A protein surface that mixes charged side chains with exposed nonpolar ones poses an awkward chemical problem: a binder has to displace water from the oily groups without leaving the polar ones stranded. The target here, a TonB-like protein from Sphingomonas (possibly just one domain of it), presented such a surface, built from strands, short helices and loops.

Target sequence: MLLTMSGAVALVAVEPKEVGDTLTWVTTEDYPFEALRAGMEGMTAVQLRISAEGRPSGCAVTVSSGHKLLDDTTCNLLLLRGRFEPARDQMGQPVSSVYSRRVRWQLPKDDEGERIKLGAPQPYSFIYEYDVSEAGLIENCKVAWGSGAAPGADPCGGSERVRMEPFRDAAGKPVRKHVTFRNSLTVEDAVETGGGAASAEAERGSPAPR

The starting design was a 73-residue minibinder with one short strand and two helices: QDFVRLSRKQYRAGYKLLKQLFKKASKVLGVPGSQDNLPEGFNAEVFQALLREKDKEFKEIVREDNEERRRRQ

Every structure and effect described here came from a model's prediction and assessment of the interface, and none was measured. Each round altered the working design, meaning the best variant up to that point, and was judged against it.

Round 1 tested L6P. Binder Leu6, in the loop just after the strand, lay against target Tyr31 and shared a backbone hydrogen bond with target Gln106. The substitution was predicted to diminish binding sharply. The model could no longer place the binder with confidence, so no new contacts could be read. Proline lacks an amide hydrogen and restricts the backbone, which probably disrupted the pairing with the target. Leu6 stayed.

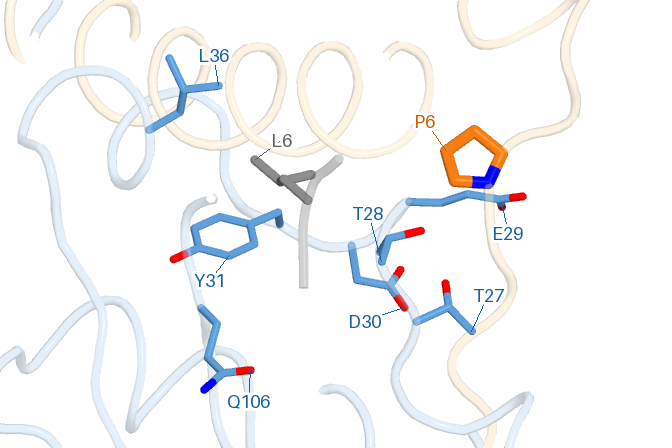
L6P laid onto the earlier pose near target Tyr31, Leu36 and Gln106, with the old side chain gray, the new one orange and target residues blue. Each close-up shows one of several predicted models, with close polar atoms joined by dashes; some don't hold up in repeat predictions, and the text doesn't count them.

In round 2, L51E replaced a leucine of the binder's second helix that rested on target Phe33 and Glu34. By the model, this variant was more likely to bind, and it became the working design. The pose shifted, and Glu51 kept both neighbors while forming a salt bridge with target Arg37. That pairing apparently outweighed the cost of bringing a carboxylate close to the target's Glu34.

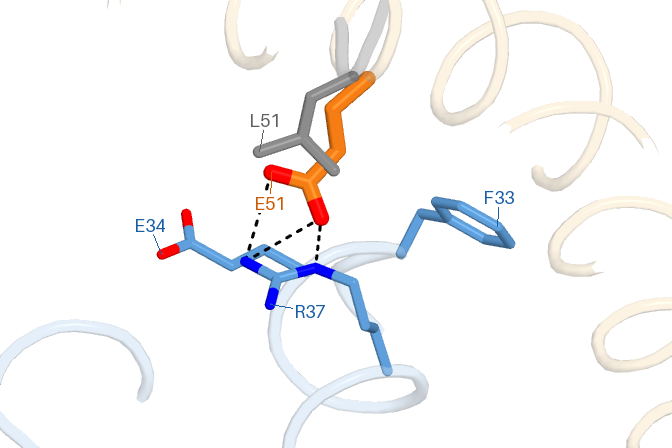
L51E beside target Phe33, Glu34 and Arg37, with the old binder laid onto the new pose.

Round 3 made Y15K in the first helix, where binder Tyr15 touched target Leu118. The change was predicted to boost binding and was carried forward. With another shift in pose, Lys15 formed a salt bridge with target Asp110 and binder Phe22 reached target Arg37, while contacts with target Ile116 and Leu118 fell away. The benefit may have come from the charge pair, the reseating of the helix, or both.

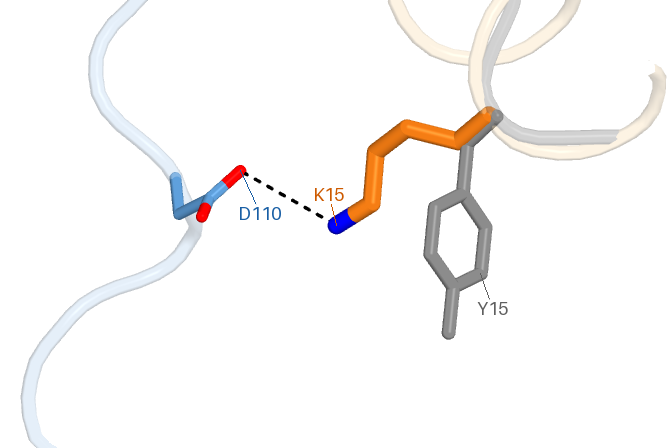
Y15K and target Asp110, shown in the new pose.

Round 4 introduced F42P. Binder Phe42, in the second helix, had no consistent partner on the target. The model rated the variant more likely to bind, so proline was kept. Pro42 had no lasting contact either, leaving the gain unexplained by the interface. One possibility is that its rigid ring steadied the early part of the helix.

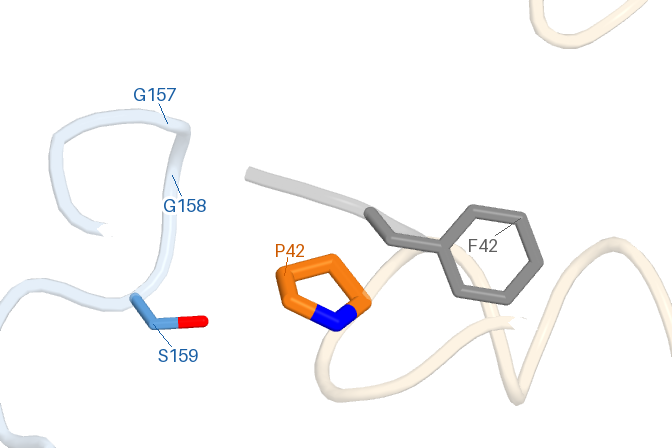
F42P in the new pose, with target Gly157, Gly158 and Ser159.

Round 5 combined D2Q+L18T. In the binder's strand, Asp2 had a salt bridge with target Arg101, touched Val103 and paired its backbone with Arg102 and Arg104. In the first helix, binder Leu18 lay on target Phe33 and Arg37. Together the substitutions were predicted to boost binding, and both entered the working design.

Gln2 preserved the backbone pairing, touched target Leu23, and hydrogen-bonded to Arg101 and to the backbone of Leu23 and Val26. Thr18 retained only target Arg37, while binder Gln1, Phe3 and Leu6 gained packing. A glutamine amide can both donate and accept hydrogen bonds, which may have suited this spot, but neither substitution was tested alone.

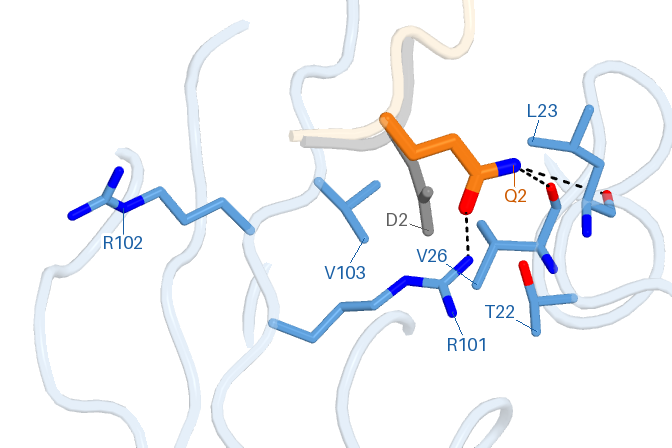
D2Q among target Leu23, Val26, Arg101 and Arg102.

Round 6 exchanged two aromatic residues with F3I+Y11K. Phe3 of the binder's strand lay along target Arg104 and Gln106. Tyr11 of its first helix touched target Leu36, Leu107 and Pro108 and hydrogen-bonded to Asp110. Predicted binding was essentially unchanged, and the pair was not adopted. Ile3 kept only target Gln106, while Lys11 touched target Pro108, hydrogen-bonded to its backbone and formed a salt bridge with Asp110. The new polar contacts may have offset the lost packing.

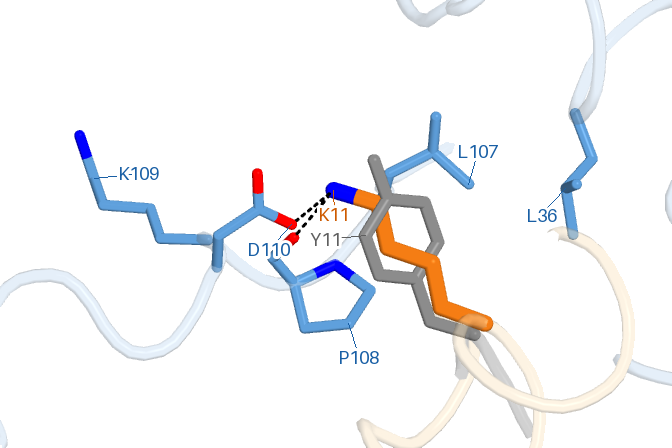
Y11K near target Leu36, Leu107, Pro108 and Asp110.

Round 7 tested G14V in the first helix, where binder Gly14 only grazed target Phe33 and Leu36. The variant was less likely to bind, by the model, and glycine remained. Val14 did pack against target Leu36, and binder Arg5 gained a backbone hydrogen bond to target Thr28. However, binder Val4 lost target Thr27 and Thr28, and binder Leu6 lost its backbone bond to target Gln106. The added bulk seems to have pushed the strand out of its seat.

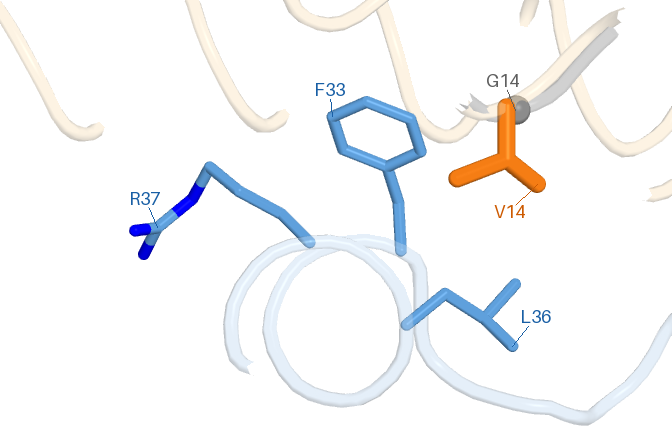
G14V with target Phe33, Leu36 and Arg37.

In round 8, R5E reversed a charge in the strand, where binder Arg5 leaned on target Gln106. This was predicted to diminish binding and was set aside. Glu5 still touched the same glutamine, but binder Phe3 no longer did, and binder Lys59 lost target Glu29. Arg5 had no salt bridge to lose, so the cause may have been longer-range repulsion from acidic target residues such as Glu112.

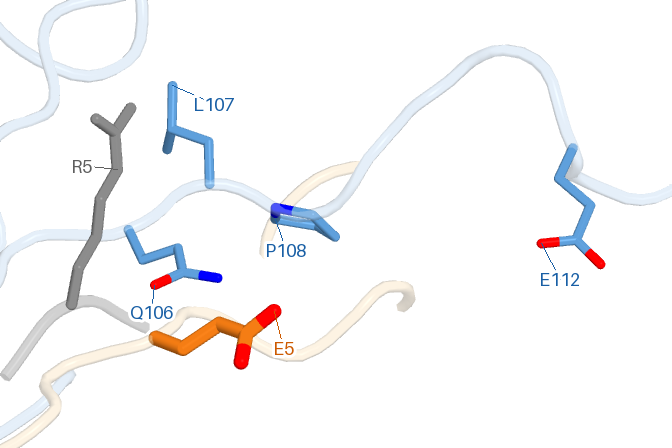
R5E alongside target Gln106, Leu107, Pro108 and Glu112.

Round 9 made V4H. Binder Val4 sat among target Val26, Thr27, Thr28 and Trp105, with its backbone bonded to Arg104 and Gln106. The model found the variant far less likely to bind, and valine was retained. His4 kept the backbone pairing and added a hydrogen bond to the backbone of target Val26, yet lost Thr28 and Trp105. Binder Gln1 and Gln2 also shed contacts. A polar ring was probably a poor fit for a niche that had held a branched hydrocarbon.

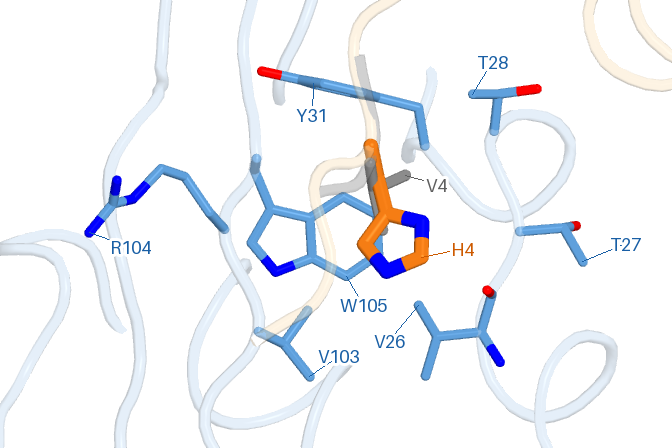
V4H among target Val26, Thr27, Thr28 and Trp105.

Round 10 introduced Q10L in the first helix, where binder Gln10 made only glancing contact with target Thr28. The substitution was predicted to diminish binding greatly and was dropped. Leu10 found no regular partner. Although binder Gln2 gained packing on target Val26, target Thr28 lost both its packing with binder Leu6 and its hydrogen bond with binder Asn66. The glutamine may have supported that arrangement indirectly, since its own contact hardly explains so large an effect.

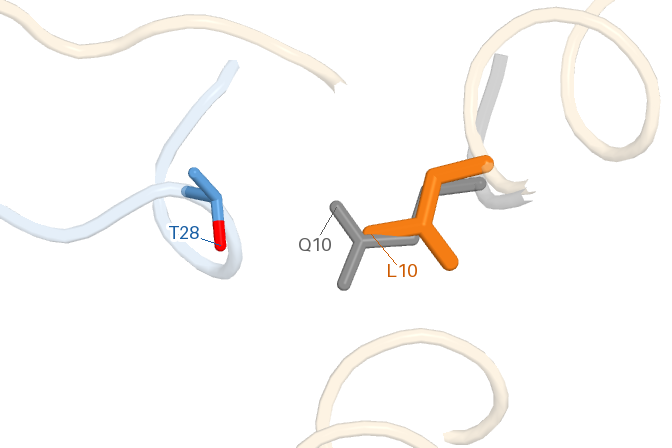
Q10L and target Thr28, shown in the new pose.

Round 11 paired Q10Y+K15N. Binder Gln10 still skimmed target Thr28, while binder Lys15 by now only brushed target Leu36 and Glu114, without its earlier salt bridge. By the model, this variant was much less likely to bind, so the working design stood. In a shifted pose, Tyr10 scarcely reached target Leu36 and Asn15 lay on target Ile116. Binder Leu6 and Val62 both lost target Thr28. The two effects could not be separated, but the resemblance to Q10L suggests that removing the glutamine contributed.

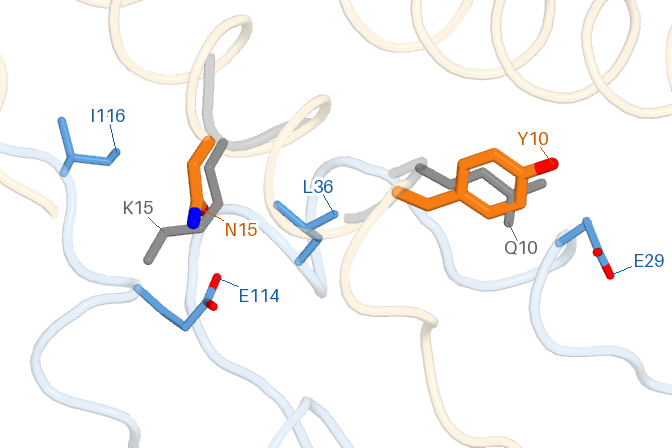
Q10Y+K15N in the new pose, with target Glu29, Leu36, Glu114 and Ile116.

Round 12 tested F3V+D55E. Binder Phe3 touched target Arg104 and Gln106, and binder Asp55, in the second helix, rested on target Phe33 and hydrogen-bonded to its backbone. The variant was about as likely to bind, by the model, and was not kept. Val3 held on to target Gln106, and Glu55 stayed on target Phe33 without the hydrogen bond. Binder Val4 and Arg8 lost some packing. Neither the ring at position 3 nor that hydrogen bond appeared indispensable.

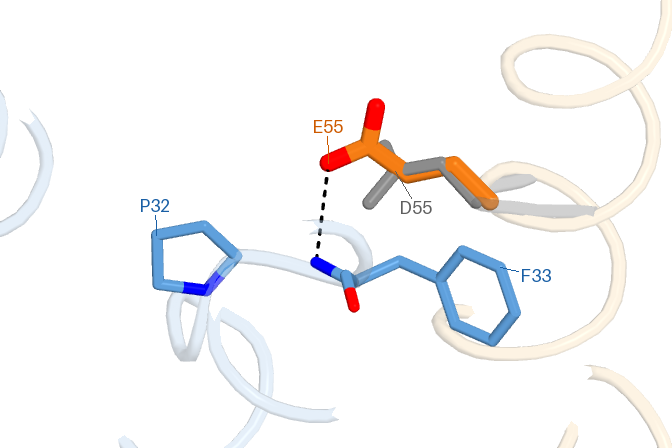
D55E in the new pose, beside target Pro32 and Phe33.

In round 13, D55Y replaced the same binder aspartate on target Phe33. Tyrosine was predicted to diminish binding, and Asp55 remained. Tyr55 packed against target Pro32 and Phe33 and hydrogen-bonded to the backbone of Tyr31, but binder Glu51 and Lys59 parted from target Glu34 and Glu29, respectively. Because glutamate had given up the original hydrogen bond without evident cost, the likelier cause was a bulky ring displacing its helical neighbors.

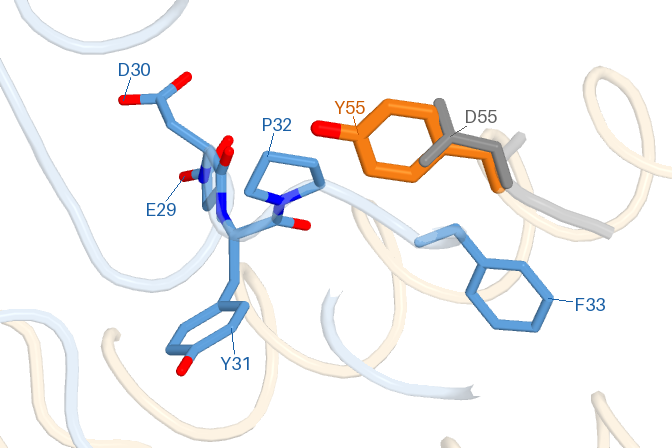
D55Y with target Glu29, Tyr31, Pro32 and Phe33.

Round 14 made F58N in the second helix, where binder Phe58 nestled against target Phe33 and Leu36. The model judged the variant far less likely to bind, and it was discarded. No reliable arrangement of the complex emerged. A small polar amide presumably could not cover the nonpolar patch that the phenyl ring had shielded from water.

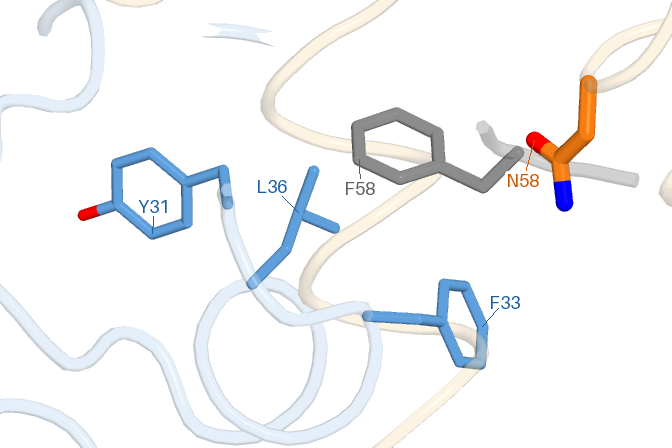
F58N laid onto the earlier pose, near target Tyr31, Phe33 and Leu36.

Round 15 reversed a charge in the first helix with R12E. Binder Arg12 made only marginal contact with target Gly113. Predicted binding stayed about level, and arginine was left in place. Glu12 had no persistent partner, and binder Arg8 lost its contact with target Pro108. Position 12 probably lay too far toward the solvent for its charge to matter much.

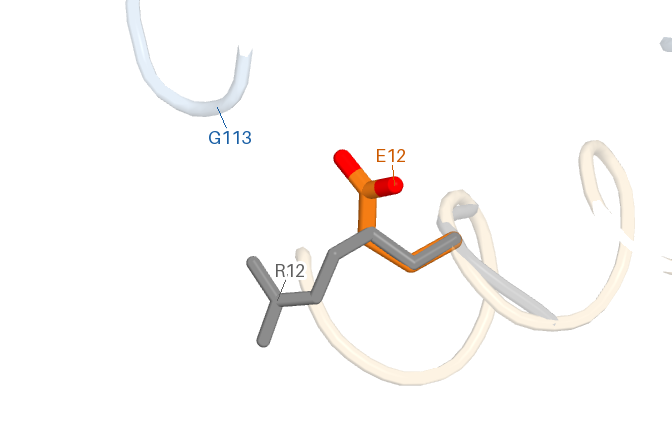
R12E and target Gly113.

Round 16 tested R5K at the binder arginine that lay on target Gln106. The substitution was predicted neither to boost nor to diminish binding appreciably, and it was not taken up. Lys5 made the same contact. Since arginine, lysine and glutamate all touched this glutamine and only glutamate fared worse, charge seemed more important here than exact shape.

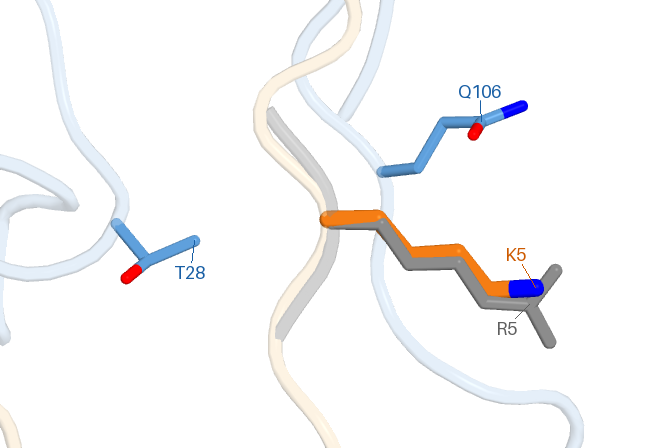
R5K in the new pose, with target Thr28 and Gln106.

Round 17 introduced V4I, where binder Val4 met target Val26, Thr27, Thr28 and Trp105. By the model, the likelihood of binding hardly moved, so valine stayed. Ile4 reproduced that packing and the backbone bonds to target Arg104 and Gln106. Set beside histidine, this suggested that the niche could take a little more volume if the side chain remained branched and nonpolar.

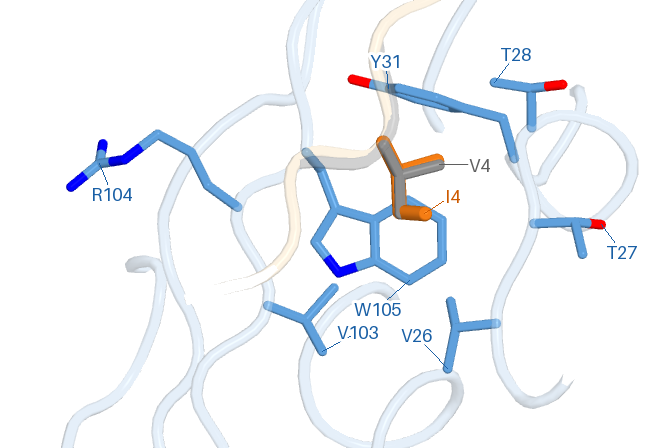
V4I among target Val26, Thr27, Thr28 and Trp105.

The best design of the series carried D2Q+Y15K+L18T+F42P+L51E. By the model, it was far more likely to bind than the starting design, and its interface was predicted with confidence.

Final sequence: QQFVRLSRKQYRAGKKLTKQLFKKASKVLGVPGSQDNLPEGPNAEVFQALEREKDKEFKEIVREDNEERRRRQ

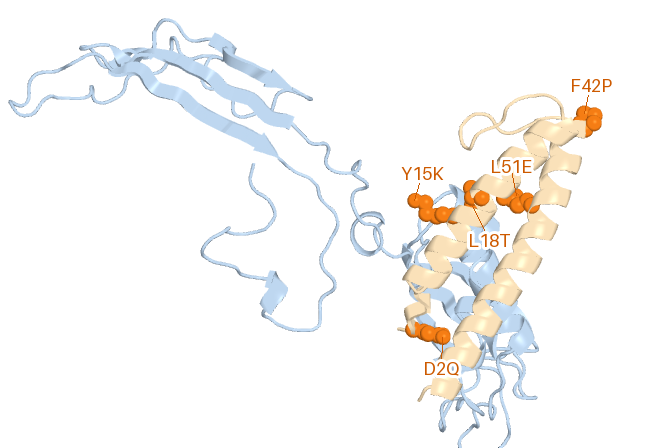
The whole final complex, with the target pale blue, the binder pale orange and side chains that differ from the start as orange spheres.

Taken together, the predictions favored a binder whose backbone at positions 2, 4 and 6 paired with target Arg102, Arg104 and Gln106. Nonpolar side chains supported this pairing: valine or isoleucine at binder position 4 against target Trp105, and leucine at 6 against target Tyr31 and Leu36. From the second helix, phenylalanine at 58 covered target Phe33 and Leu36.

Around that core, the model preferred polar binder residues: glutamate at 51 facing target Arg37, a positive charge at 5, glutamine at 10, lysine over tyrosine at 15, an acidic residue at 55, and glutamine at 2 together with threonine at 18. It also favored proline at 42, outside the contact surface, while positions 3, 11 and 12 appeared tolerant in the combinations tried.

The predictions argued against proline at binder position 6, polar replacements at 4 or 58, a negative charge at 5, large hydrophobic residues at 10, and added bulk such as valine at 14 or tyrosine at 55. Several of these made new contacts of their own, but those counted for little when the strand or the neighboring helix lost its fit against the target.